# Designing a minibinder for a Mesorhizobium toxin

The target is a toxin from Mesorhizobium.

Target sequence: MKRALRLRPAARKDIREIWDYTSRTWSRAKANEYVRMLTGSLNVVDVNPGLARPAGIGEAGLRKFVAGSHVLYFHIEPESIDVVRILHGSMDPKLHL

Starting binder sequence: MKWREDIDPDFLIELFLGFIEIRRNGGDYEDITRFARRISKEFPGYPVDELEEALIELLEEEQ

Computed backbone of the complex, before any changes:
């Protein structure tokens, strides 16, 4: 099933901040590769929705998927995946969702 | 295409989401051109032919 992959403004800001941090810490090449992996994880979830687990917090029905050091938080709908946030795995999601 | 020094992460988001969409549709070269034109219009520092080459390269890497 081919869902539209959508990022809310907050999730786009999360990616920008991840790119900035990764670029400063390691390299621009590593930051670009990491963003490619994050966006590619949305297609992985679309192909196999069973990999997305209940988030247990936030908006009703919110799902999560671990990608690298981050967790993607999103809704899976019949025609779209709607990404709400992308948070580092060490963060308390209650403070950011 | 190699990454530019001053890459914009918003550009990367659109490039990779667009690449996923092109791949889902079978890697049709008319879709590559259409997407490259849209991205070049949104991000004027990236010529259409460079974007087409980058998208083709991404498709070839993933088979």
């Amino acid at each position: 099933m081919k869902r539209a992959l959508r990022l809310r403004p907050a999730a786009r800001k999360d990616i920008r901040e991840i790119w900035d941090y990764t670029s400063r810490t390691w390299s621009r090449a590593k930051a670009n590769e990491y963003v490619r992996m994050l966006t590619g994880s949305l297609n992985v979830v679309d192909v196999n929705p069973g990999l997305a687990r209940p988030a247990g917090i936030g908006e009703a029905g919110l799902r999560k998927f671990v990608a690298g050091s981050h967790v993607l938080y999103f809704h899976i709908e019949p025609e779209s995946i709607d990404v709400v946030r992308i948070l580092h795995g060490s963060m308390d999601p209650k403070l950011h969702l | 295409m190699k990454w530019r020094e001053d890459i914009d992460p918003d550009f990367l988001i659109e490039l990779f989401l667009g690449f996923i969409e092109i791949r889902r549709n079978g890697g049709d070269y008319e879709d590559i051109t259409r997407f490259a034109r849209r991205i070049s219009k949104e991000f004027p520092g990236y010529p259409v032919d460079e974007l087409e080459e980058a998208l083709i390269e991404l498709l070839e890497e993933e088979q």

All structures and binding effects described here are inferred by computation, not measured.

## Charged contacts along the binder's first helix

The binder's D10 lies against the target's R16 and forms a salt bridge with it. Is the swap D10E predicted to disrupt association?

Yes, and the starting design remains the baseline, the best design so far. The variant cannot be placed reliably on the target, so its contacts are unknown. Glutamate keeps the charge, which suggests that its extra length fits poorly.

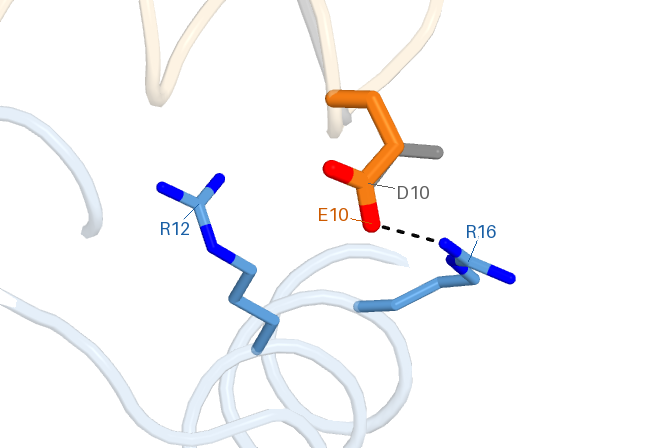
D10E near the target's R12 and R16, with the old side chain gray, the new one orange and target residues blue. The close-ups each come from a single predicted structure, whose polar contacts are dashed; the discussion ignores those that don't recur across predictions.

The binder's R24 touches the target's K2, hydrogen-bonds to the backbone of target R3 and pairs with target D46. Does R24T increase predicted binding, decrease it or leave it unchanged?

It decreases it sharply, and no dependable bound structure emerges. Short, neutral threonine probably cannot reach the partners that arginine holds.

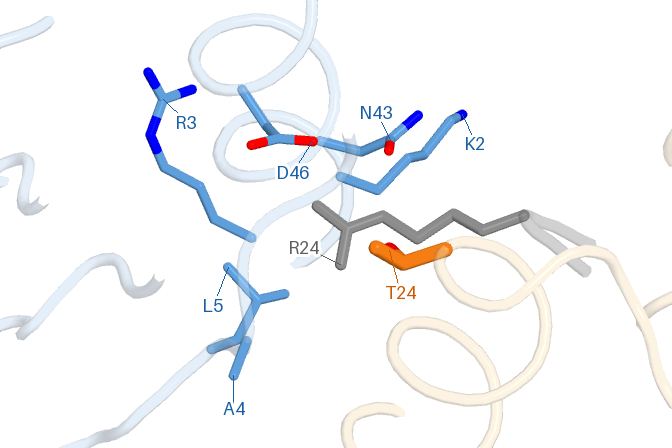
R24T beside the target's K2, R3, A4, L5, N43 and D46.

## The binder's opening loop and the target helix around N32 and R36

In the binder's opening loop, D6 only grazes the target's R28. Is it true that D6V would leave predicted binding unaffected?

No, it would rise greatly, and D6V enters the baseline. V6 makes a backbone hydrogen bond to target N32. Binder W3 gains contact with target E33 and R36, and binder R4 with target A29, while binder L17 leaves target T39. Valine restricts the backbone and may favor a loop shape that lies along the target helix.

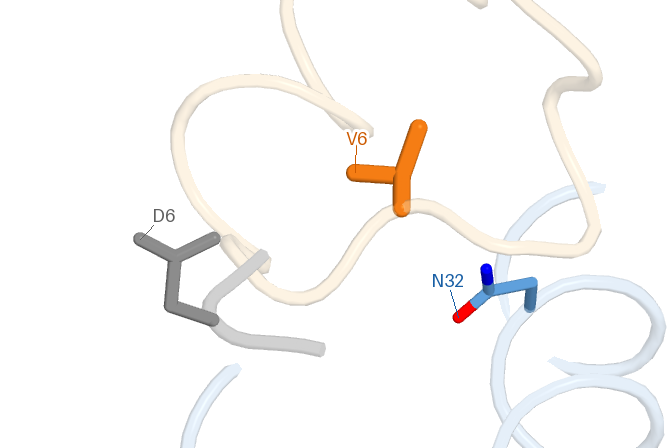
D6V at the target's N32, with the old binder laid onto the new pose.

Binder R4 touches target A29, bonds through its backbone to target N32 and pairs with target E33, close to the like charge of target R36. Binder E61 forms a salt bridge with that arginine. If R4K/E61Q were built, would it be expected to beat the baseline?

Probably not; it would fall short. K4 keeps the attractive contacts and binder L17 regains target T39, but Q61 offers target R36 only a hydrogen bond. The lost charge pair may be the cost, though the swaps are not tested separately.

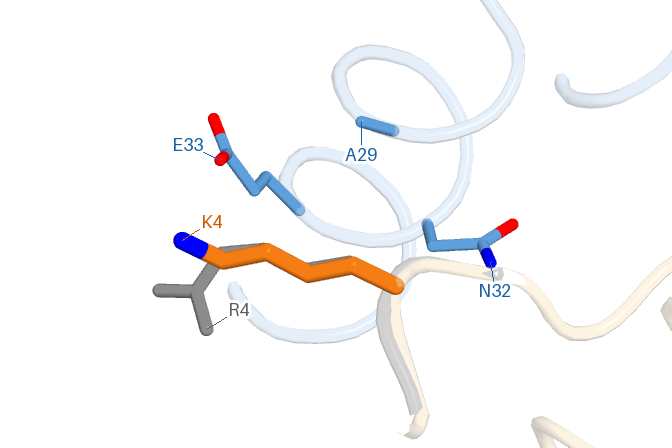
R4K beside the target's A29, N32 and E33.

Binder L58, in the third helix, rests against target R36, while binder S40 has no lasting target contact. Is S40N/L58I predicted to disrupt association?

Yes. N40 stays off the target, and I58 has a backbone hydrogen bond to target R36 in place of the packing. Contacts also shift along the binder's first helix. Isoleucine's branching near the backbone may fit less well, or asparagine may unsettle the second helix.

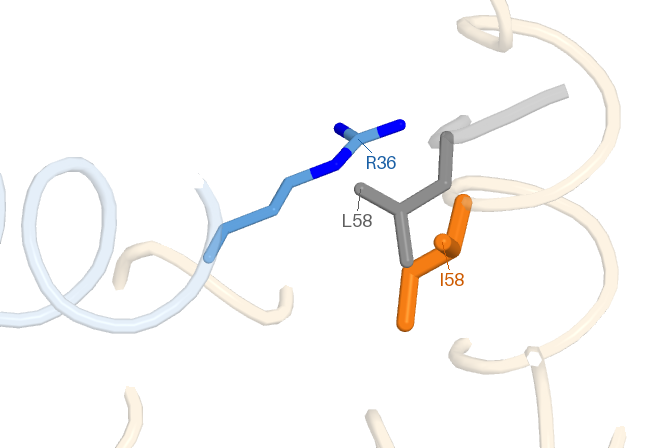
L58I next to the target's R36.

Binder R4 forms a salt bridge with target E33, and binder E14 forms one with target R12. With R4M/E14K, is modelled binding increased, decreased or unchanged?

Decreased. M4 still touches target A29 and bonds to target N32, but both salt bridges vanish and K14 finds no steady partner. Either lost pairing could be responsible.

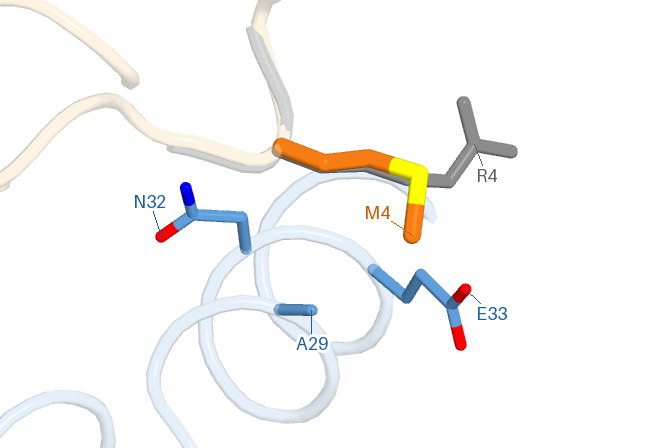
R4M beside the target's A29, N32 and E33.

Binder F16, in the first helix, sits against the target's V35, R36 and T39. Is it true that F16L would leave predicted binding unaffected?

No, it would rise, and F16L joins D6V in the baseline. L16 keeps target V35 and R36 but gives up T39. Among other shifts, binder L17 reaches target L7, and the hydrogen bond from binder R24 moves from the backbone of target R3 to that of K2. A smaller hydrophobic side chain may let the helix settle more comfortably.

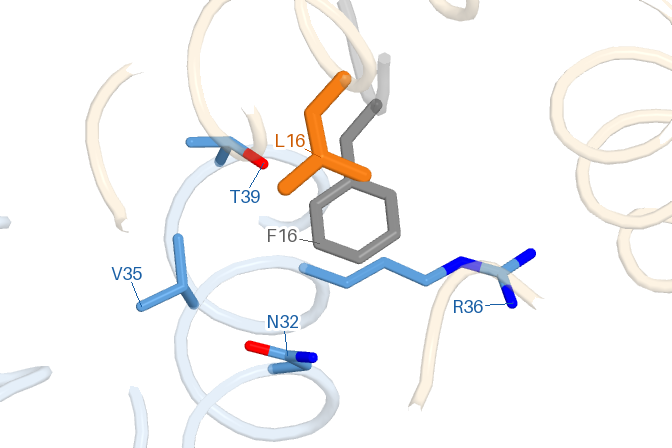
F16L among the target's N32, V35, R36 and T39.

Binder E62 pairs with target R36, while binder L59 makes no steady target contact. Would L59A/E62D, once built, be expected to outdo the baseline?

Probably not; it would do worse. D62 keeps the salt bridge and A59 stays off the target, so the contacts do not explain the drop. Alanine may weaken the binder's internal packing, or aspartate its helix.

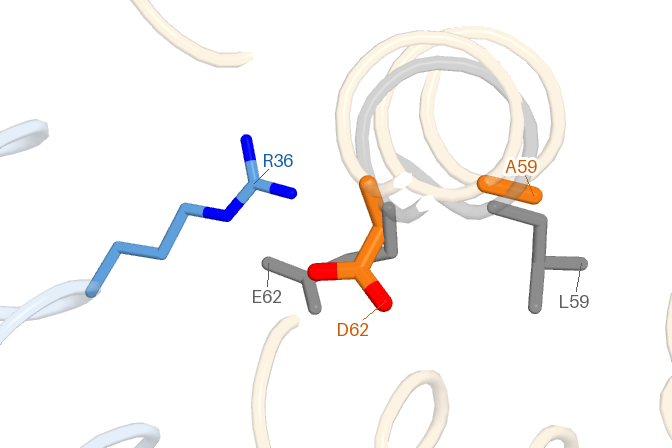
L59A/E62D with the target's R36.

## The first helix's hydrophobic face and its surroundings

Binder E42, in the second helix, has no regular partner on the target. Is E42R predicted to disrupt association?

No, association is about the same in the model, and the swap is not kept. R42 has no partner either, which probably explains why the charge reversal is tolerated.

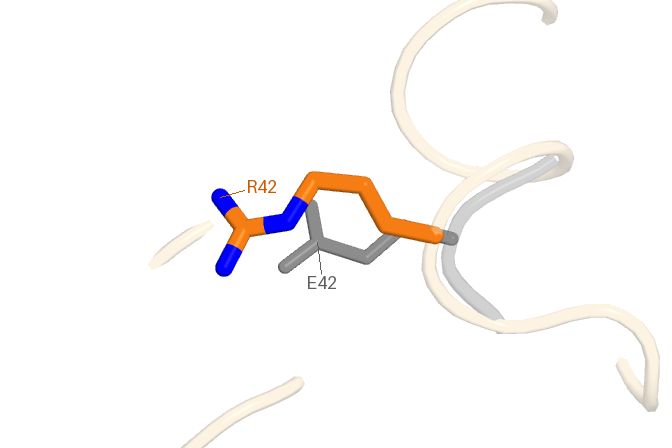
E42R, with no target residue near enough to draw.

Binder I13 nestles against target R12 and I15, while binder L58 touches target R36 and makes a backbone hydrogen bond to it. Does I13V/L58I raise predicted binding, lower it or leave it unchanged?

It lowers it. V13 retains only target I15, and I58 only the hydrogen bond. Lost packing at either site is a plausible cause. L58I has now appeared in two poorer variants, both times with another swap.

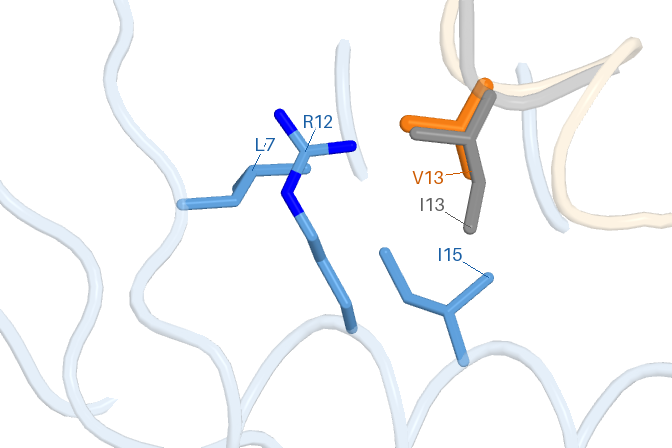
I13V among the target's L7, R12 and I15.

Binder D8, in the loop, just brushes target W19. Is it true that D8N would leave predicted binding unaffected?

Yes, essentially, and the baseline keeps D8. N8 makes no lasting target contact, so the charge here seems to contribute little.

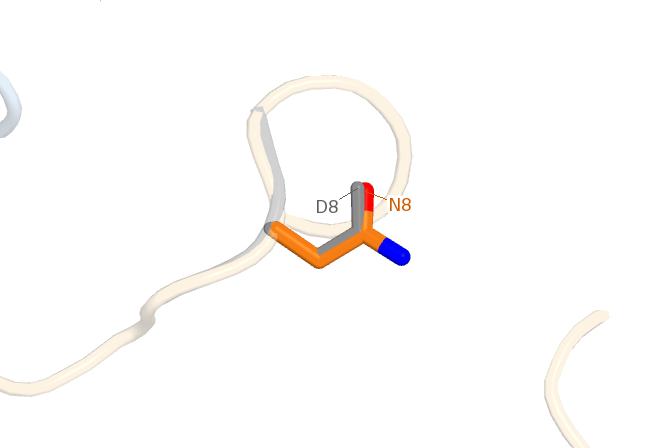
D8N, with no target residue near enough to draw.

Binder I13 touches target R12 and I15, and binder I20 touches target L5 and T39. Assuming I13F/I20M were built, would it be expected to beat the baseline?

Probably not; it would fall far short. F13 adds target L7 and T39, while M20 trades target L5 for N43. Meanwhile binder L17 loses target L7, and binder R24 loses its packing against target R3 and A4. The ring or the longer methionine may crowd the helix out of position, so that local gains cost contacts further along.

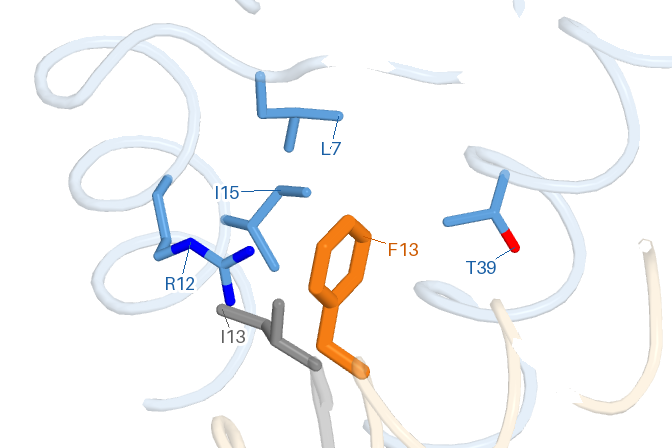
I13F among the target's L7, R12, I15 and T39.

## Anchors in the loop and at the target's N-terminus

Binder W3 lies across target N32, E33 and R36, with a backbone hydrogen bond to N32. Binder D10 pairs with target R16. Is W3R/D10L predicted to disrupt association?

Yes, severely, and the modelled complex is too uncertain to give contacts. The swaps probably put a positive charge near target R36 and leave target R16 without its acidic partner, but their shares in the loss are unknown.

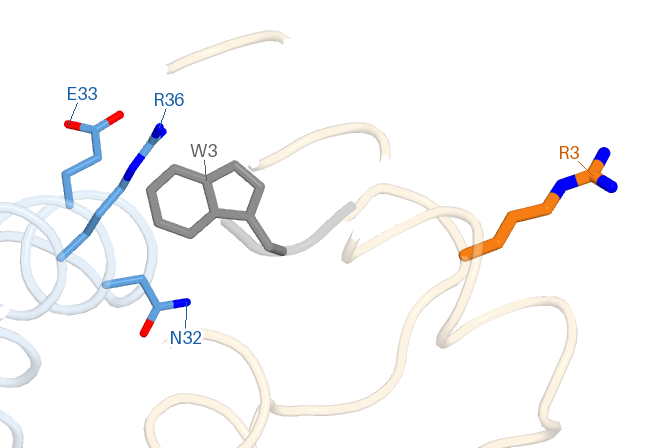
W3R near the target's N32, E33 and R36, with the variant laid onto the earlier design's pose.

Binder R24 now runs along the target's M1, K2, R3 and A4 and hydrogen-bonds to the backbone of K2. Is predicted binding increased, decreased or unchanged by R24F?

Decreased. F24 touches target K2 and N43 but makes no hydrogen bond. This stretch of target backbone seems to prefer a long hydrogen-bond donor to an aromatic ring.

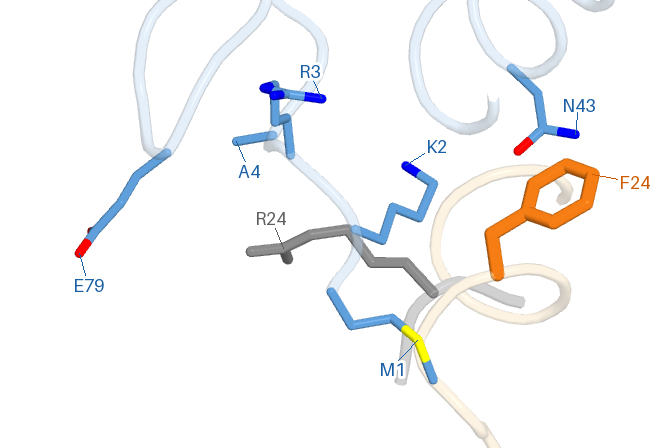
R24F near the target's M1, K2, R3, A4 and N43.

Binder W3 covers target N32, E33 and R36, whereas binder I32 has no steady target contact. Is it true that W3V/I32V would leave modelled binding unaffected?

No, it would drop. V3 keeps the backbone hydrogen bond to target N32 but loses the packing, and binder R4 loses its salt bridge to target E33. Binder V32 stays off the target. Removing tryptophan's broad surface is the likelier cause, although I32V could affect the fold.

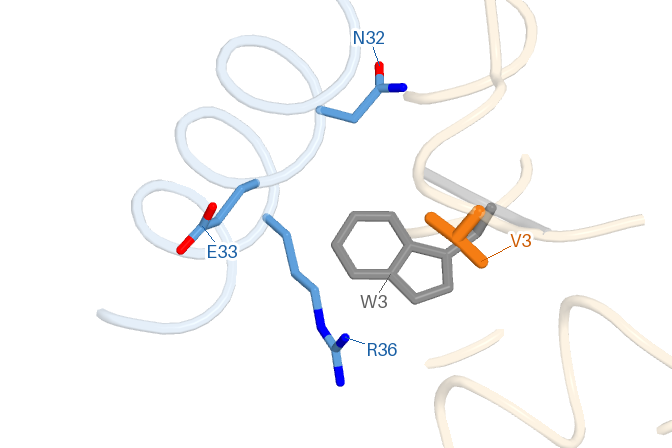
W3V beside the target's N32, E33 and R36.

## The central patch and its rims

Binder L16 rests on target V35 and R36. If L16D were built, would it be expected to surpass the baseline?

Probably not; it would do far worse. D16 hydrogen-bonds to target T39 but abandons leucine's packing, and binder I20 loses target T39. Even with an arginine nearby, this site appears to need a nonpolar group, since partly burying a carboxylate strips it of water.

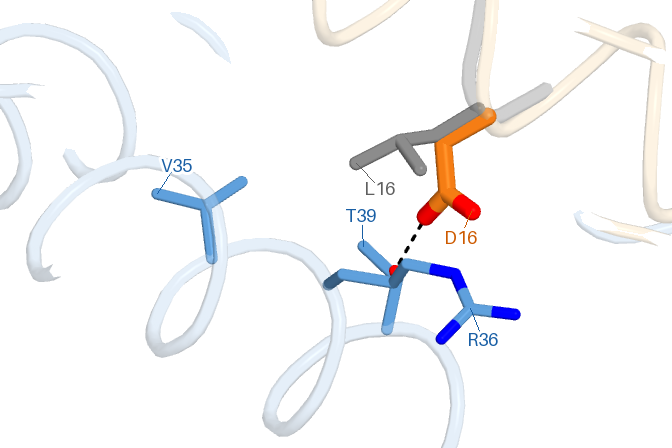
L16D among the target's V35, R36 and T39.

Binder I7, in the loop, leans on target R28, while binder L51, in the third helix, has no regular target partner. Is I7S/L51I predicted to disrupt association?

No, the prediction is that it promotes association, and both swaps enter the baseline. S7 still touches target R28, I51 stays off the target, and binder R4 regains target A29. These contacts explain little. Serine may suit the loop, or isoleucine may adjust the binder's own packing, and neither can be credited alone.

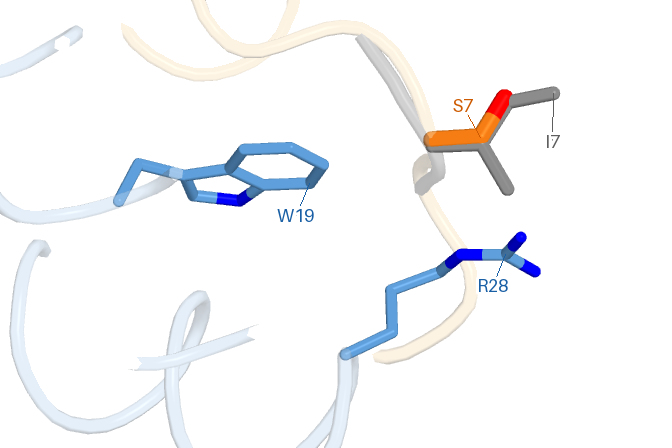
I7S near the target's W19 and R28.

Binder L17 meets L5 and L7 on the target's strand. Does L17I increase predicted binding, decrease it or leave it unchanged?

It leaves it about unchanged, and L17 stays. I17 only skims target L7 and R12, and binder I20 loses target T39. That this costs so little suggests some latitude at position 17.

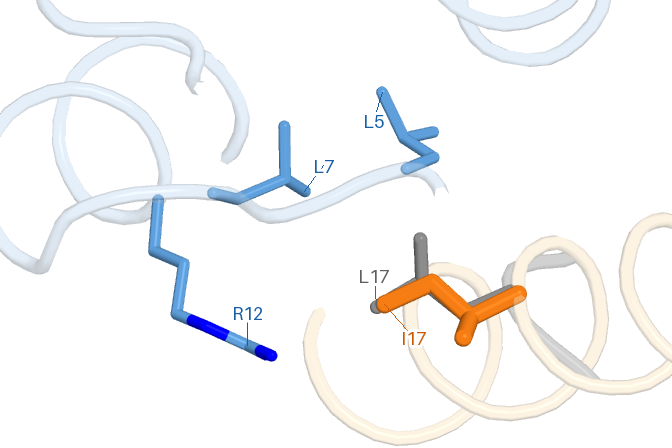
L17I beside the target's L5, L7 and R12.

Binder R24 spans the target's M1 to A4 and bonds to the backbone there. Is it true that R24L would leave predicted binding unaffected?

No, it would drop. L24 touches target R3 and D46 without the hydrogen bond. Like threonine and phenylalanine, leucine lacks arginine's combination of reach, charge and hydrogen bonding, which probably accounts for all three results.

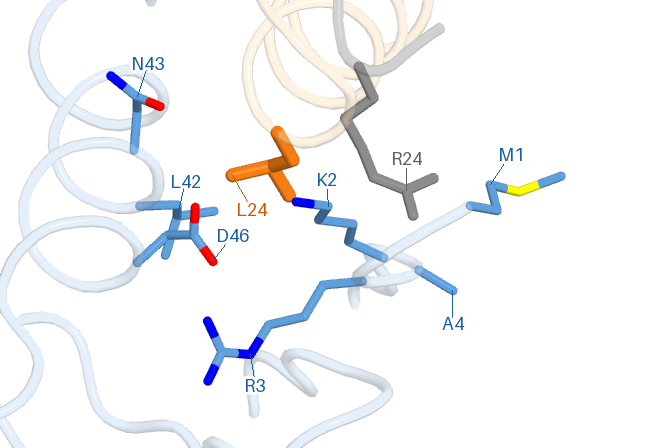
R24L near the target's M1 to A4, L42, N43 and D46.

## The whole interface

The best design carries D6V/I7S/F16L/L51I. It is predicted to bind far better than the starting design, and its interface is modelled with confidence.

Final binder sequence: MKWREVSDPDFLIELLLGFIEIRRNGGDYEDITRFARRISKEFPGYPVDEIEEALIELLEEEQ

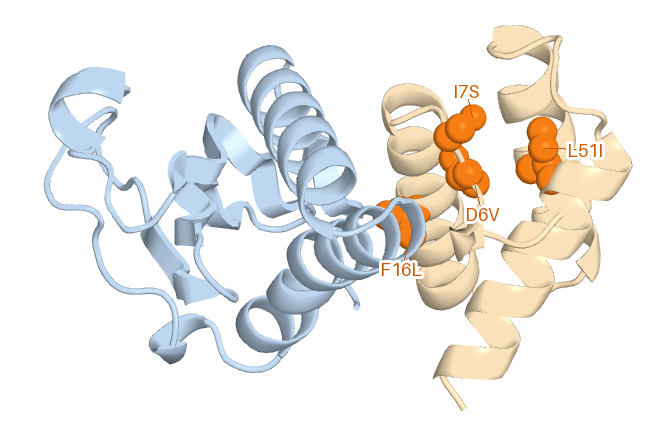
The final complex, with the target pale blue, the binder pale orange and the side chains that differ from the start as orange spheres.

The predictions favor a first helix with a face of medium-sized hydrophobic side chains. Binder L12, I13, L16, L17 and I20 cover a patch that includes the target's L5, L7, I15, V35 and T39, while binder P9 meets target R16 and W19. At position 16, leucine does better than phenylalanine and much better than aspartate. Around this face, the models favor matched charges, with binder D10, E14 and E61 facing target R16, R12 and R36 respectively, and an arginine at binder position 24 to hold the target's N-terminal backbone.

In the binder's loop, they favor a broad tryptophan at 3, a positive side chain at 4 facing target E33, and valine at 6, all making backbone hydrogen bonds to target N32. Binder S7 and I51 are supported only as a pair.

The predictions argue against a negative charge at binder position 16, a longer acid at 10, and short or hydrophobic side chains at 24. Less firmly, because these swaps come in pairs, they also argue against resizing binder I13, replacing binder W3 or L58, and giving up the salt bridges around the hydrophobic face.